Mutational study of a minibinder against an HGH1 homolog

The target was the protein HGH1 homolog from Sordariomycetes, possibly a single domain of it. The site was a largely helical surface of hydrophobic side chains mixed with polar and charged ones.

Target sequence: MPTELEELVGFIADPKPEIRALATEHLIPYSTSQPDIFKVESYKPVKNLKLLIRDNPKIAEHVITILINLAADRDVLEILATDDKFLDEILRQIIVSKRIHYSVPMS

Starting binder, 79 residues: MTAVERVLRALKKAFEELVADEGDSSMELTAEGVRRALERMRRVAERSPDEDKRRRAGIVVGFLEIMLEILEEEERRAA

All structures were computed, as was every judgment that a mutation strengthened, weakened or preserved binding; nothing was measured. The starting binder met the target through helices 1 and 3. Each trial mutated the parent sequence, meaning the best design up to that point, and was compared with it. Residues belong to the binder unless marked as the target's.

Trial 1 changed A to Q at position 3, V to F at position 60 and F to L at position 63. A3, on helix 1, had touched target L77 and E78. On helix 3, V60 had touched target I94, and F63 target L67, I68, A71 and I90. The modelled interaction became weaker, and no reliable pose emerged. Leucine may have underfilled the space around position 63, or either larger residue may have crowded the interface.

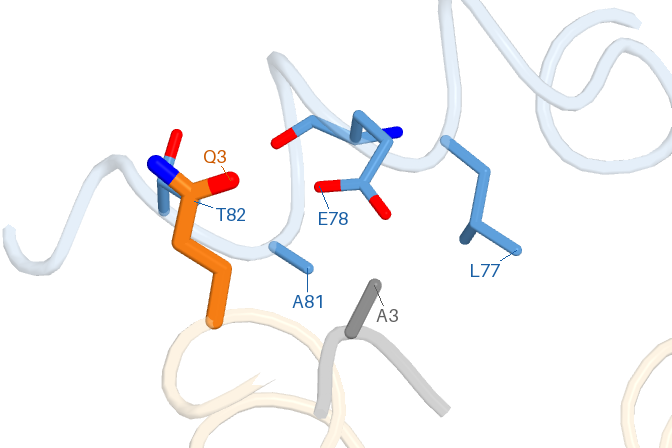
A to Q at position 3, overlaid on the parent pose, with the old side chain gray, the new one orange and target L77, E78, A81 and T82 blue. Throughout, dashed lines are the polar contacts of just the one model drawn; a bond that most other predictions lack is treated as absent in the text.

Trial 2 changed A to N at position 10, D to E at position 24 and S to T at position 48. A10, on helix 1, had touched target L91; the other two lay in loops without lasting contacts. Predicted strength stayed about the same, and the parent sequence was kept. N10 lay against target L87 and R56 gained target I95, perhaps offsetting contacts lost with target L91 and I94.

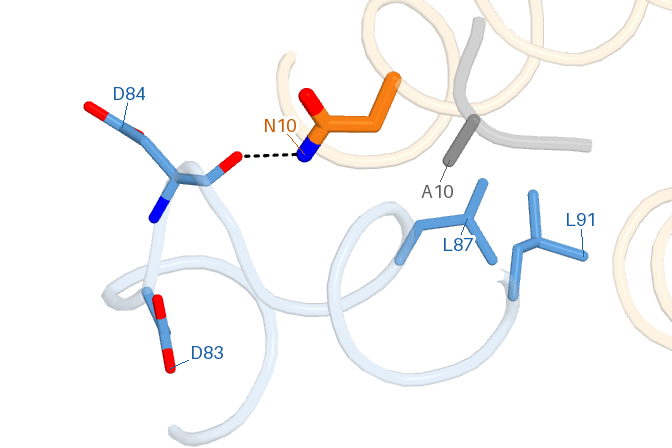
A to N at position 10, with target D83, D84, L87 and L91.

Trial 3 changed S to E at position 26, in a loop, and G to R at position 62 and L to I at position 64, on helix 3. Only G62 had reached the target, grazing its I68. The modelled interaction became far stronger, and this variant became the parent sequence. R62 rested on target I68 and hydrogen-bonded to target N69, although helix 1 lost some packing. Arginine's long stem and polar tip suit such a pair of neighbours, a plausible explanation, though the mutations were not separated.

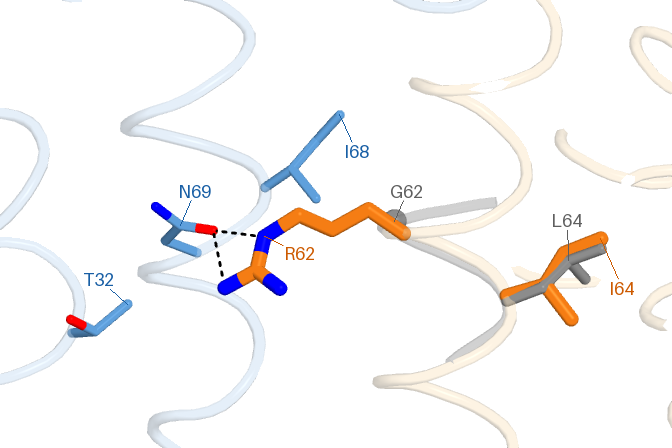
G to R at position 62 and L to I at position 64, with target T32, I68 and N69.

Trial 4 changed A to I at position 3 and R to Q at position 6. A3 had touched target L77, while R6 had touched target A81 and formed a salt bridge with target D84. The result was a far weaker modelled interaction, with no dependable placement. Neutral glutamine cannot keep that salt bridge, which may have contributed.

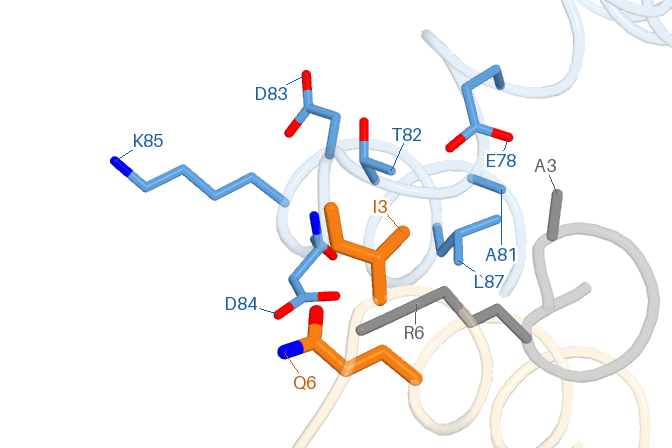
A to I at position 3 and R to Q at position 6, overlaid on the parent pose near target E78, A81 and D84.

Trial 5 changed D to E at position 52, R to H at position 56 and R to P at position 62, all on helix 3. The old residues had hydrogen-bonded to the target's S97, I95 backbone and N69, respectively. The modelled interaction weakened sharply, leaving the pose uncertain. Proline probably distorted the helix besides removing the bond to target N69.

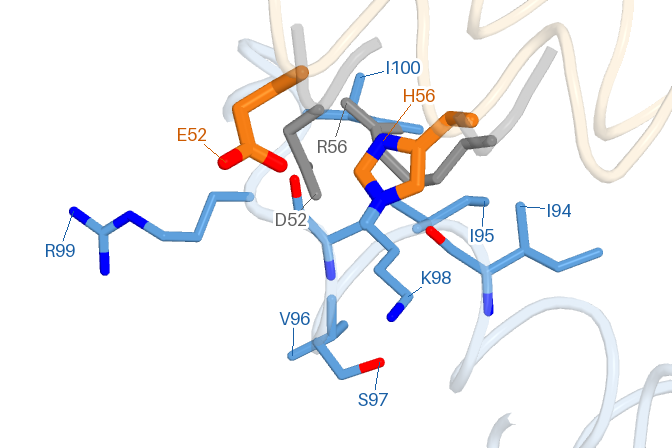
R to H at position 56 and D to E at position 52, with target I94, I95, S97 and K98.

Trial 6 changed K to E at position 13 and D to P at position 52. K13, on helix 1, had lain against target L91, and D52 had bonded to target S97. Predicted binding was far weaker, and the binder could not be placed reliably. The charge reversal may have been unfavorable near the target's acidic residues, or proline may have disturbed helix 3.

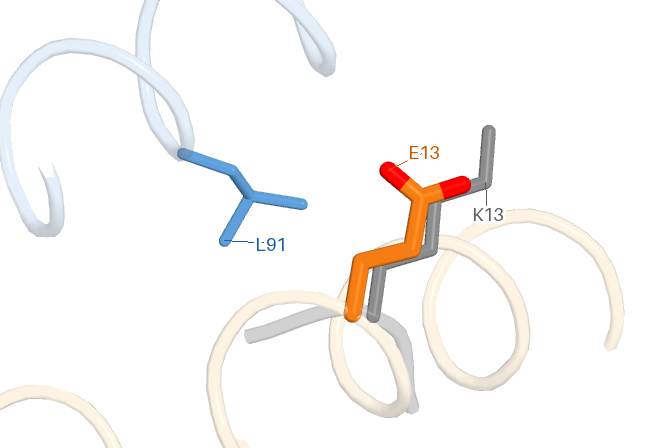
K to E at position 13, with target L91.

Trial 7 changed A to L at position 14, I to A at position 59 and F to L at position 63. A14 had grazed target L91, I94 and I95, while I59 had touched target I94 and F63 target I68. The modelled interaction became much weaker, without a trustworthy pose. Shrinking both helix 3 residues may have cost hydrophobic packing, and L14 may have lacked room.

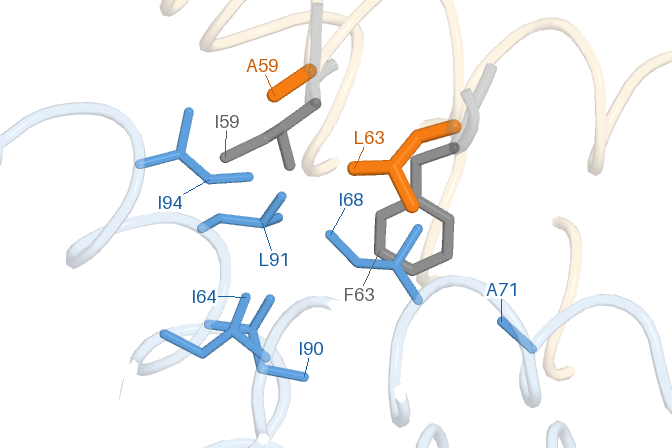
F to L at position 63 and I to A at position 59, with target I64, I68, I90 and I94.

Trial 8 changed E to L at position 17 and D to N at position 52. E17, on helix 1, had touched target I95, and D52 had bonded to target S97. The modelled interaction was essentially unchanged, so the parent sequence stayed. L17 met target I95, joined by A14 and L18, but N52 held no lasting contact and V60 left target I94. These gains and losses may have cancelled.

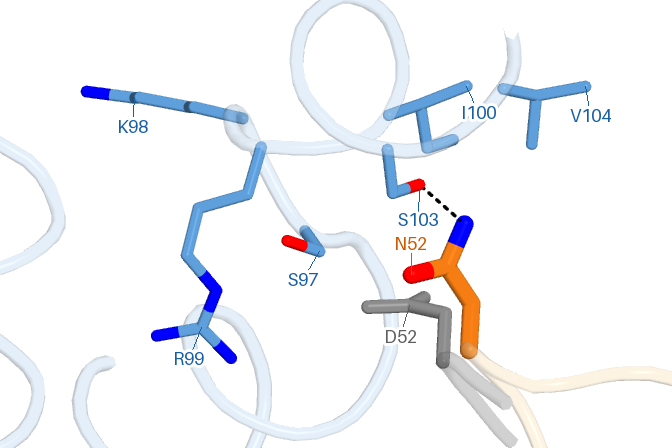
D to N at position 52, with target S97, K98, R99 and I100.

Trial 9 changed E to G at position 17, D to N at position 52 and F to L at position 63. The old residues had contacted target I95, S97 and I68, respectively. A far weaker modelled interaction followed, with the pose unresolved. Since N52 had been tolerated in trial 8, the likelier causes were the lost aromatic ring or a glycine loosening helix 1.

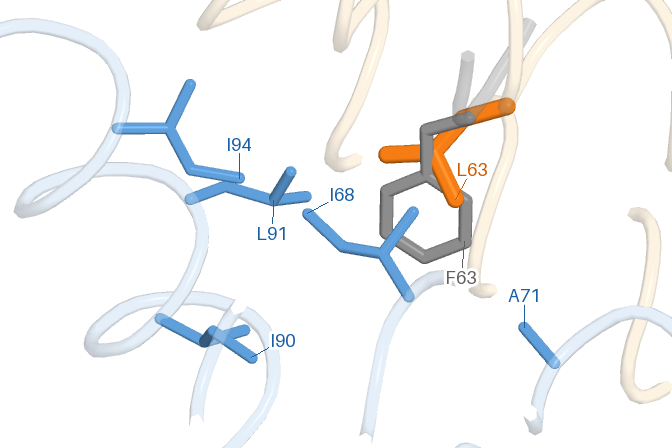
F to L at position 63, with target I68, A71, I90, L91 and I94.

Trial 10 changed G to L at position 58, F to W at position 63 and I to L at position 64. Of these helix 3 residues, only F63 had held a steady contact, with target I68. The modelled interaction weakened greatly and gave no reliable structure. Tryptophan may have been too large for the site, although added bulk at position 58 could also have interfered.

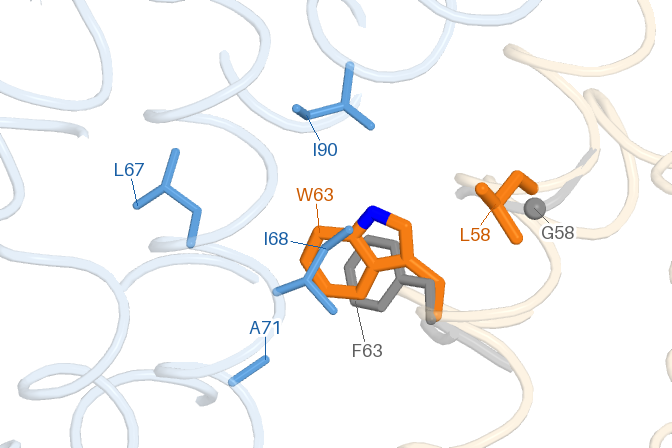
F to W at position 63 and G to L at position 58, with target L67, I68, A71 and I90.

Trial 11 changed I to L at position 66 and E to Y at position 74, further along helix 3. I66 had touched target I68 and A72, and E74 had formed a salt bridge with target R74. Predicted binding became far weaker, and placement was uncertain. Either the lost charge pair or leucine's different branching could have been responsible.

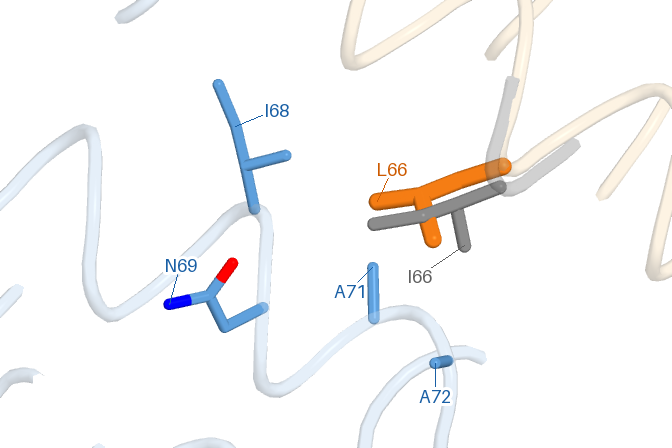
I to L at position 66, with target I68, N69, A71 and A72.

Trial 12 changed A to M at position 3 and R to Y at position 56. A3 had touched target L77, while R56 had touched target I94 and bonded to the backbone of target I95. The modelled interaction was much weaker. A rigid ring may have fitted poorly where flexible arginine had lain, but there was no dependable pose to show this.

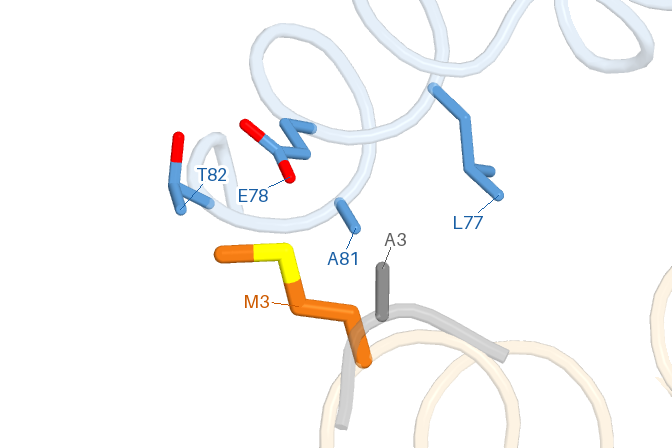
A to M at position 3, with target L77, E78, A81 and T82.

Trial 13 changed A to S at position 3, R to K at position 62 and I to L at position 66. A3 had contacted target L77, R62 target I68 and N69, and I66 target I68 and A72. These conservative mutations left the modelled interaction far weaker and the pose unsettled. Lysine may not have reproduced arginine's hydrogen bond, and L66 was again a possible cause.

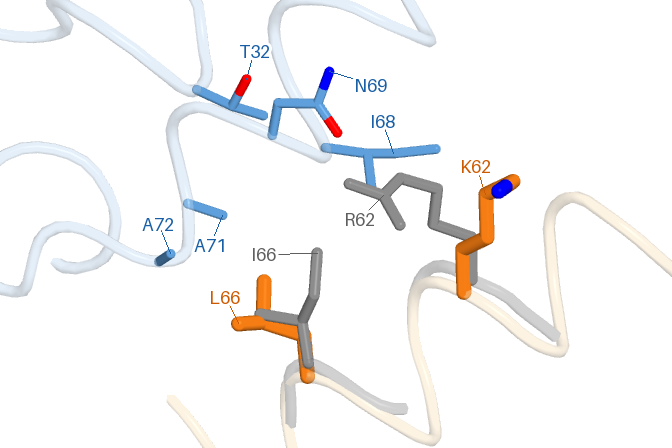
I to L at position 66 and R to K at position 62, with target I68, N69, A71 and A72.

Trial 14 changed E to I at position 17, R to L at position 56 and I to L at position 66. E17 had contacted target I95, R56 target I94 and I95, and I66 target I68 and A72. The modelled interaction became far weaker, with no credible placement. Every variant carrying L66 had fared this way, suggesting a preference for isoleucine's shape, though that mutation was never tested alone.

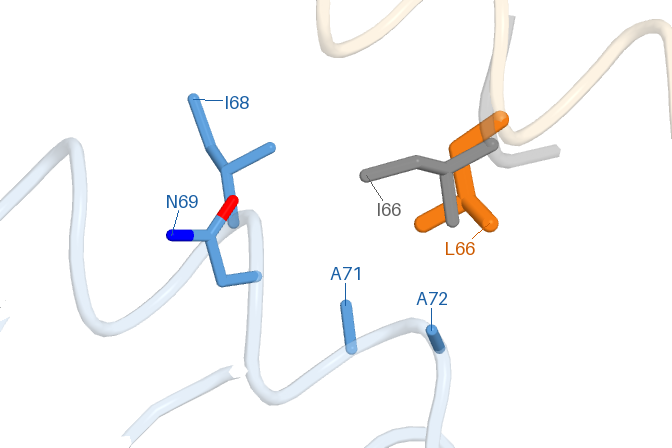
I to L at position 66, with target I68, N69, A71 and A72.

Trial 15 changed A to M at position 10, I to V at position 59 and M to I at position 67. A10 had grazed target L91, I59 had touched target I94, and M67 target A71 and L77. The modelled interaction grew stronger, and all three mutations entered the parent sequence. M10 reached target I90 and L91, V59 kept target I94, and I67 only brushed target L77. Methionine's reach into a hydrophobic patch may have helped, as may a new hydrogen bond from D52 to the backbone of target K98.

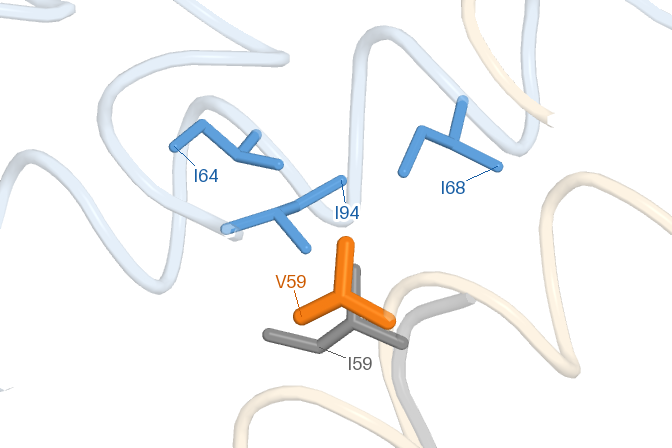
I to V at position 59, with target I64, I68 and I94.

Trial 16 changed A to R at position 3, R to N at position 55 and I to Q at position 70. A3 had touched target L77 and E78; on helix 3, R55 had grazed target E61 and K98, and I70 had touched target R74. Predicted strength held about level, and the parent sequence was retained. R3 formed a salt bridge with target E78, N55 touched target H101, and Q70 bonded to the backbone of target A72. The loss of D52's hydrogen bonds may have offset these gains.

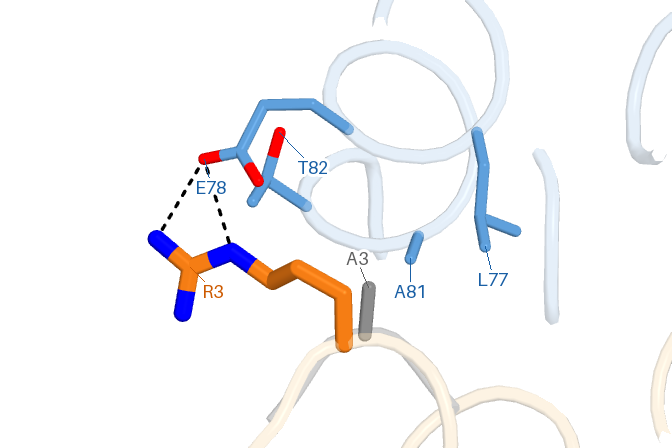
A to R at position 3, with target L77, E78, A81 and T82.

Trial 17 changed D to E at position 24, R to A at position 56 and V to A at position 59. D24 had made no lasting contact, R56 had touched target I94 and S97 and bonded to the former's backbone, and V59 had touched target I94. There was little change in the modelled interaction, and the mutations were not kept. Both alanines still met target I94, and A56 also met target I95, suggesting that small side chains could maintain this packing.

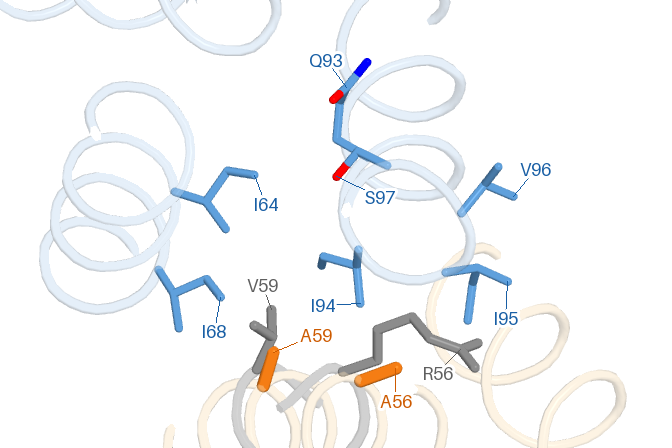
R to A at position 56 and V to A at position 59, with target I64, I68, I94, I95 and S97.

Trial 18 changed M to H at position 10 and I to M at position 67. M10 had touched target I90 and L91, and I67 had brushed target L77. The modelled interaction strengthened, making this variant the parent sequence. H10 hydrogen-bonded to target D84 and D88 and lay against target L87, while the restored M67 regained target A71 and L77. Both could have contributed, histidine by pairing with acidic side chains and methionine through its longer, flexible reach.

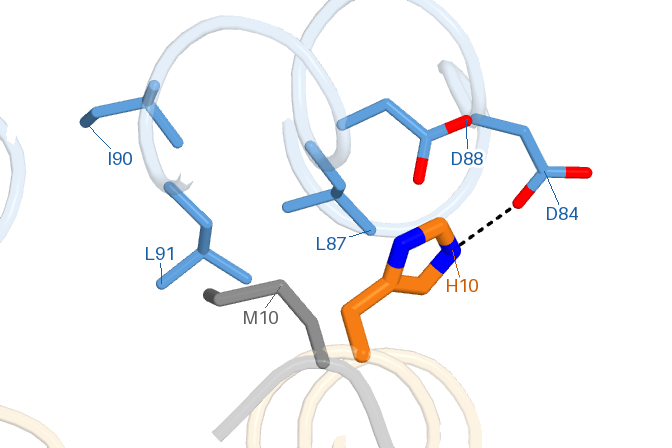
M to H at position 10, with target D84, L87, D88, I90 and L91.

Trial 19 changed L to M at position 11, R to A at position 55 and V to A at position 59. L11, on helix 1, had grazed target L91, R55 had hydrogen-bonded to target H101 and the backbone of target Y102, and V59 had touched target I94, Y102 and M106. The modelled interaction became weaker. M11 met target L91, but A55 had no lasting contact and A59 only skimmed target I68 and I94. Lost contact with the target loop was the likely cost; V59 had not been packed against that loop when alanine was tolerated in trial 17.

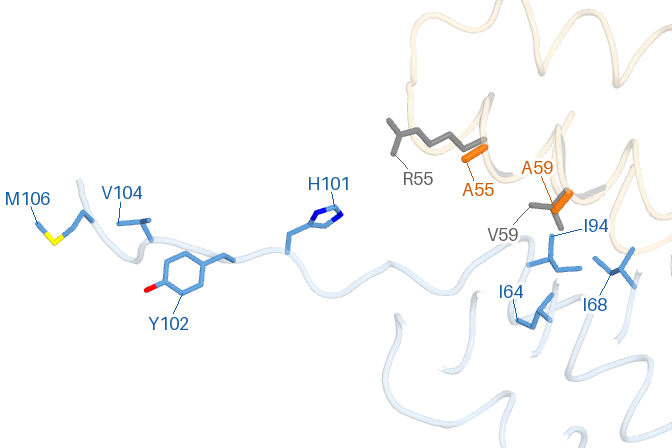
V to A at position 59 and R to A at position 55, with target I94, H101, Y102 and M106.

The best design came from trial 18, with a confidently predicted interface and a modelled interaction far stronger than at the start. It carried A to H at position 10, S to E at position 26, I to V at position 59, G to R at position 62 and L to I at position 64.

Final sequence: MTAVERVLRHLKKAFEELVADEGDSEMELTAEGVRRALERMRRVAERSPDEDKRRRAGVVVRFIEIMLEILEEEERRAA

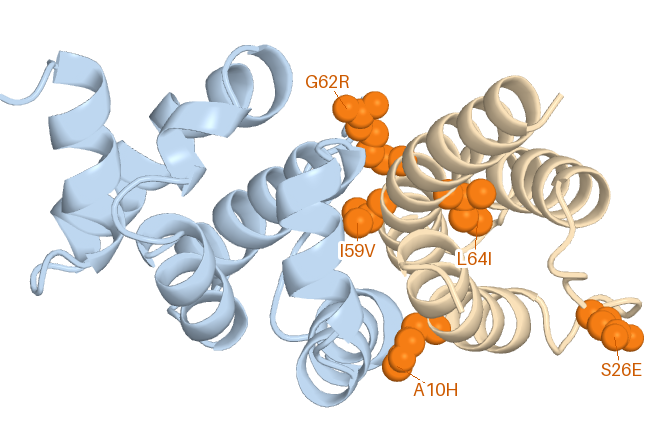
The final complex, with the target pale blue, the binder pale orange and side chains that differ from the start as orange spheres.

Overall, the predictions favored two helices covering the target's hydrophobic surface, with polar groups matched to its polar residues. On helix 3, they favored a branched hydrophobic residue at position 59 against target I94, phenylalanine at 63 against target I68 and L91, isoleucine at 66 against target I68 and A72, and methionine at 67 against target A71 and L77. Arginine suited position 62, spanning target I68 and N69, and in the final design position 55, beside target H101 and Y102. On helix 1, the favored arrangement placed histidine at position 10 by target D84 and D88, lysine at 13 by target D88, and A14, E17 and L18 around target I95.

The predictions disfavored variants with leucine or tryptophan at position 63, leucine at 66, lysine at 62, proline in helix 3, or a lost or reversed charge at 6, 13 or 74. Position 3 accepted arginine and position 56 accepted alanine, although the other replacements there appeared only in designs predicted to bind more weakly. Because every trial combined mutations, these preferences for individual positions remain inferences.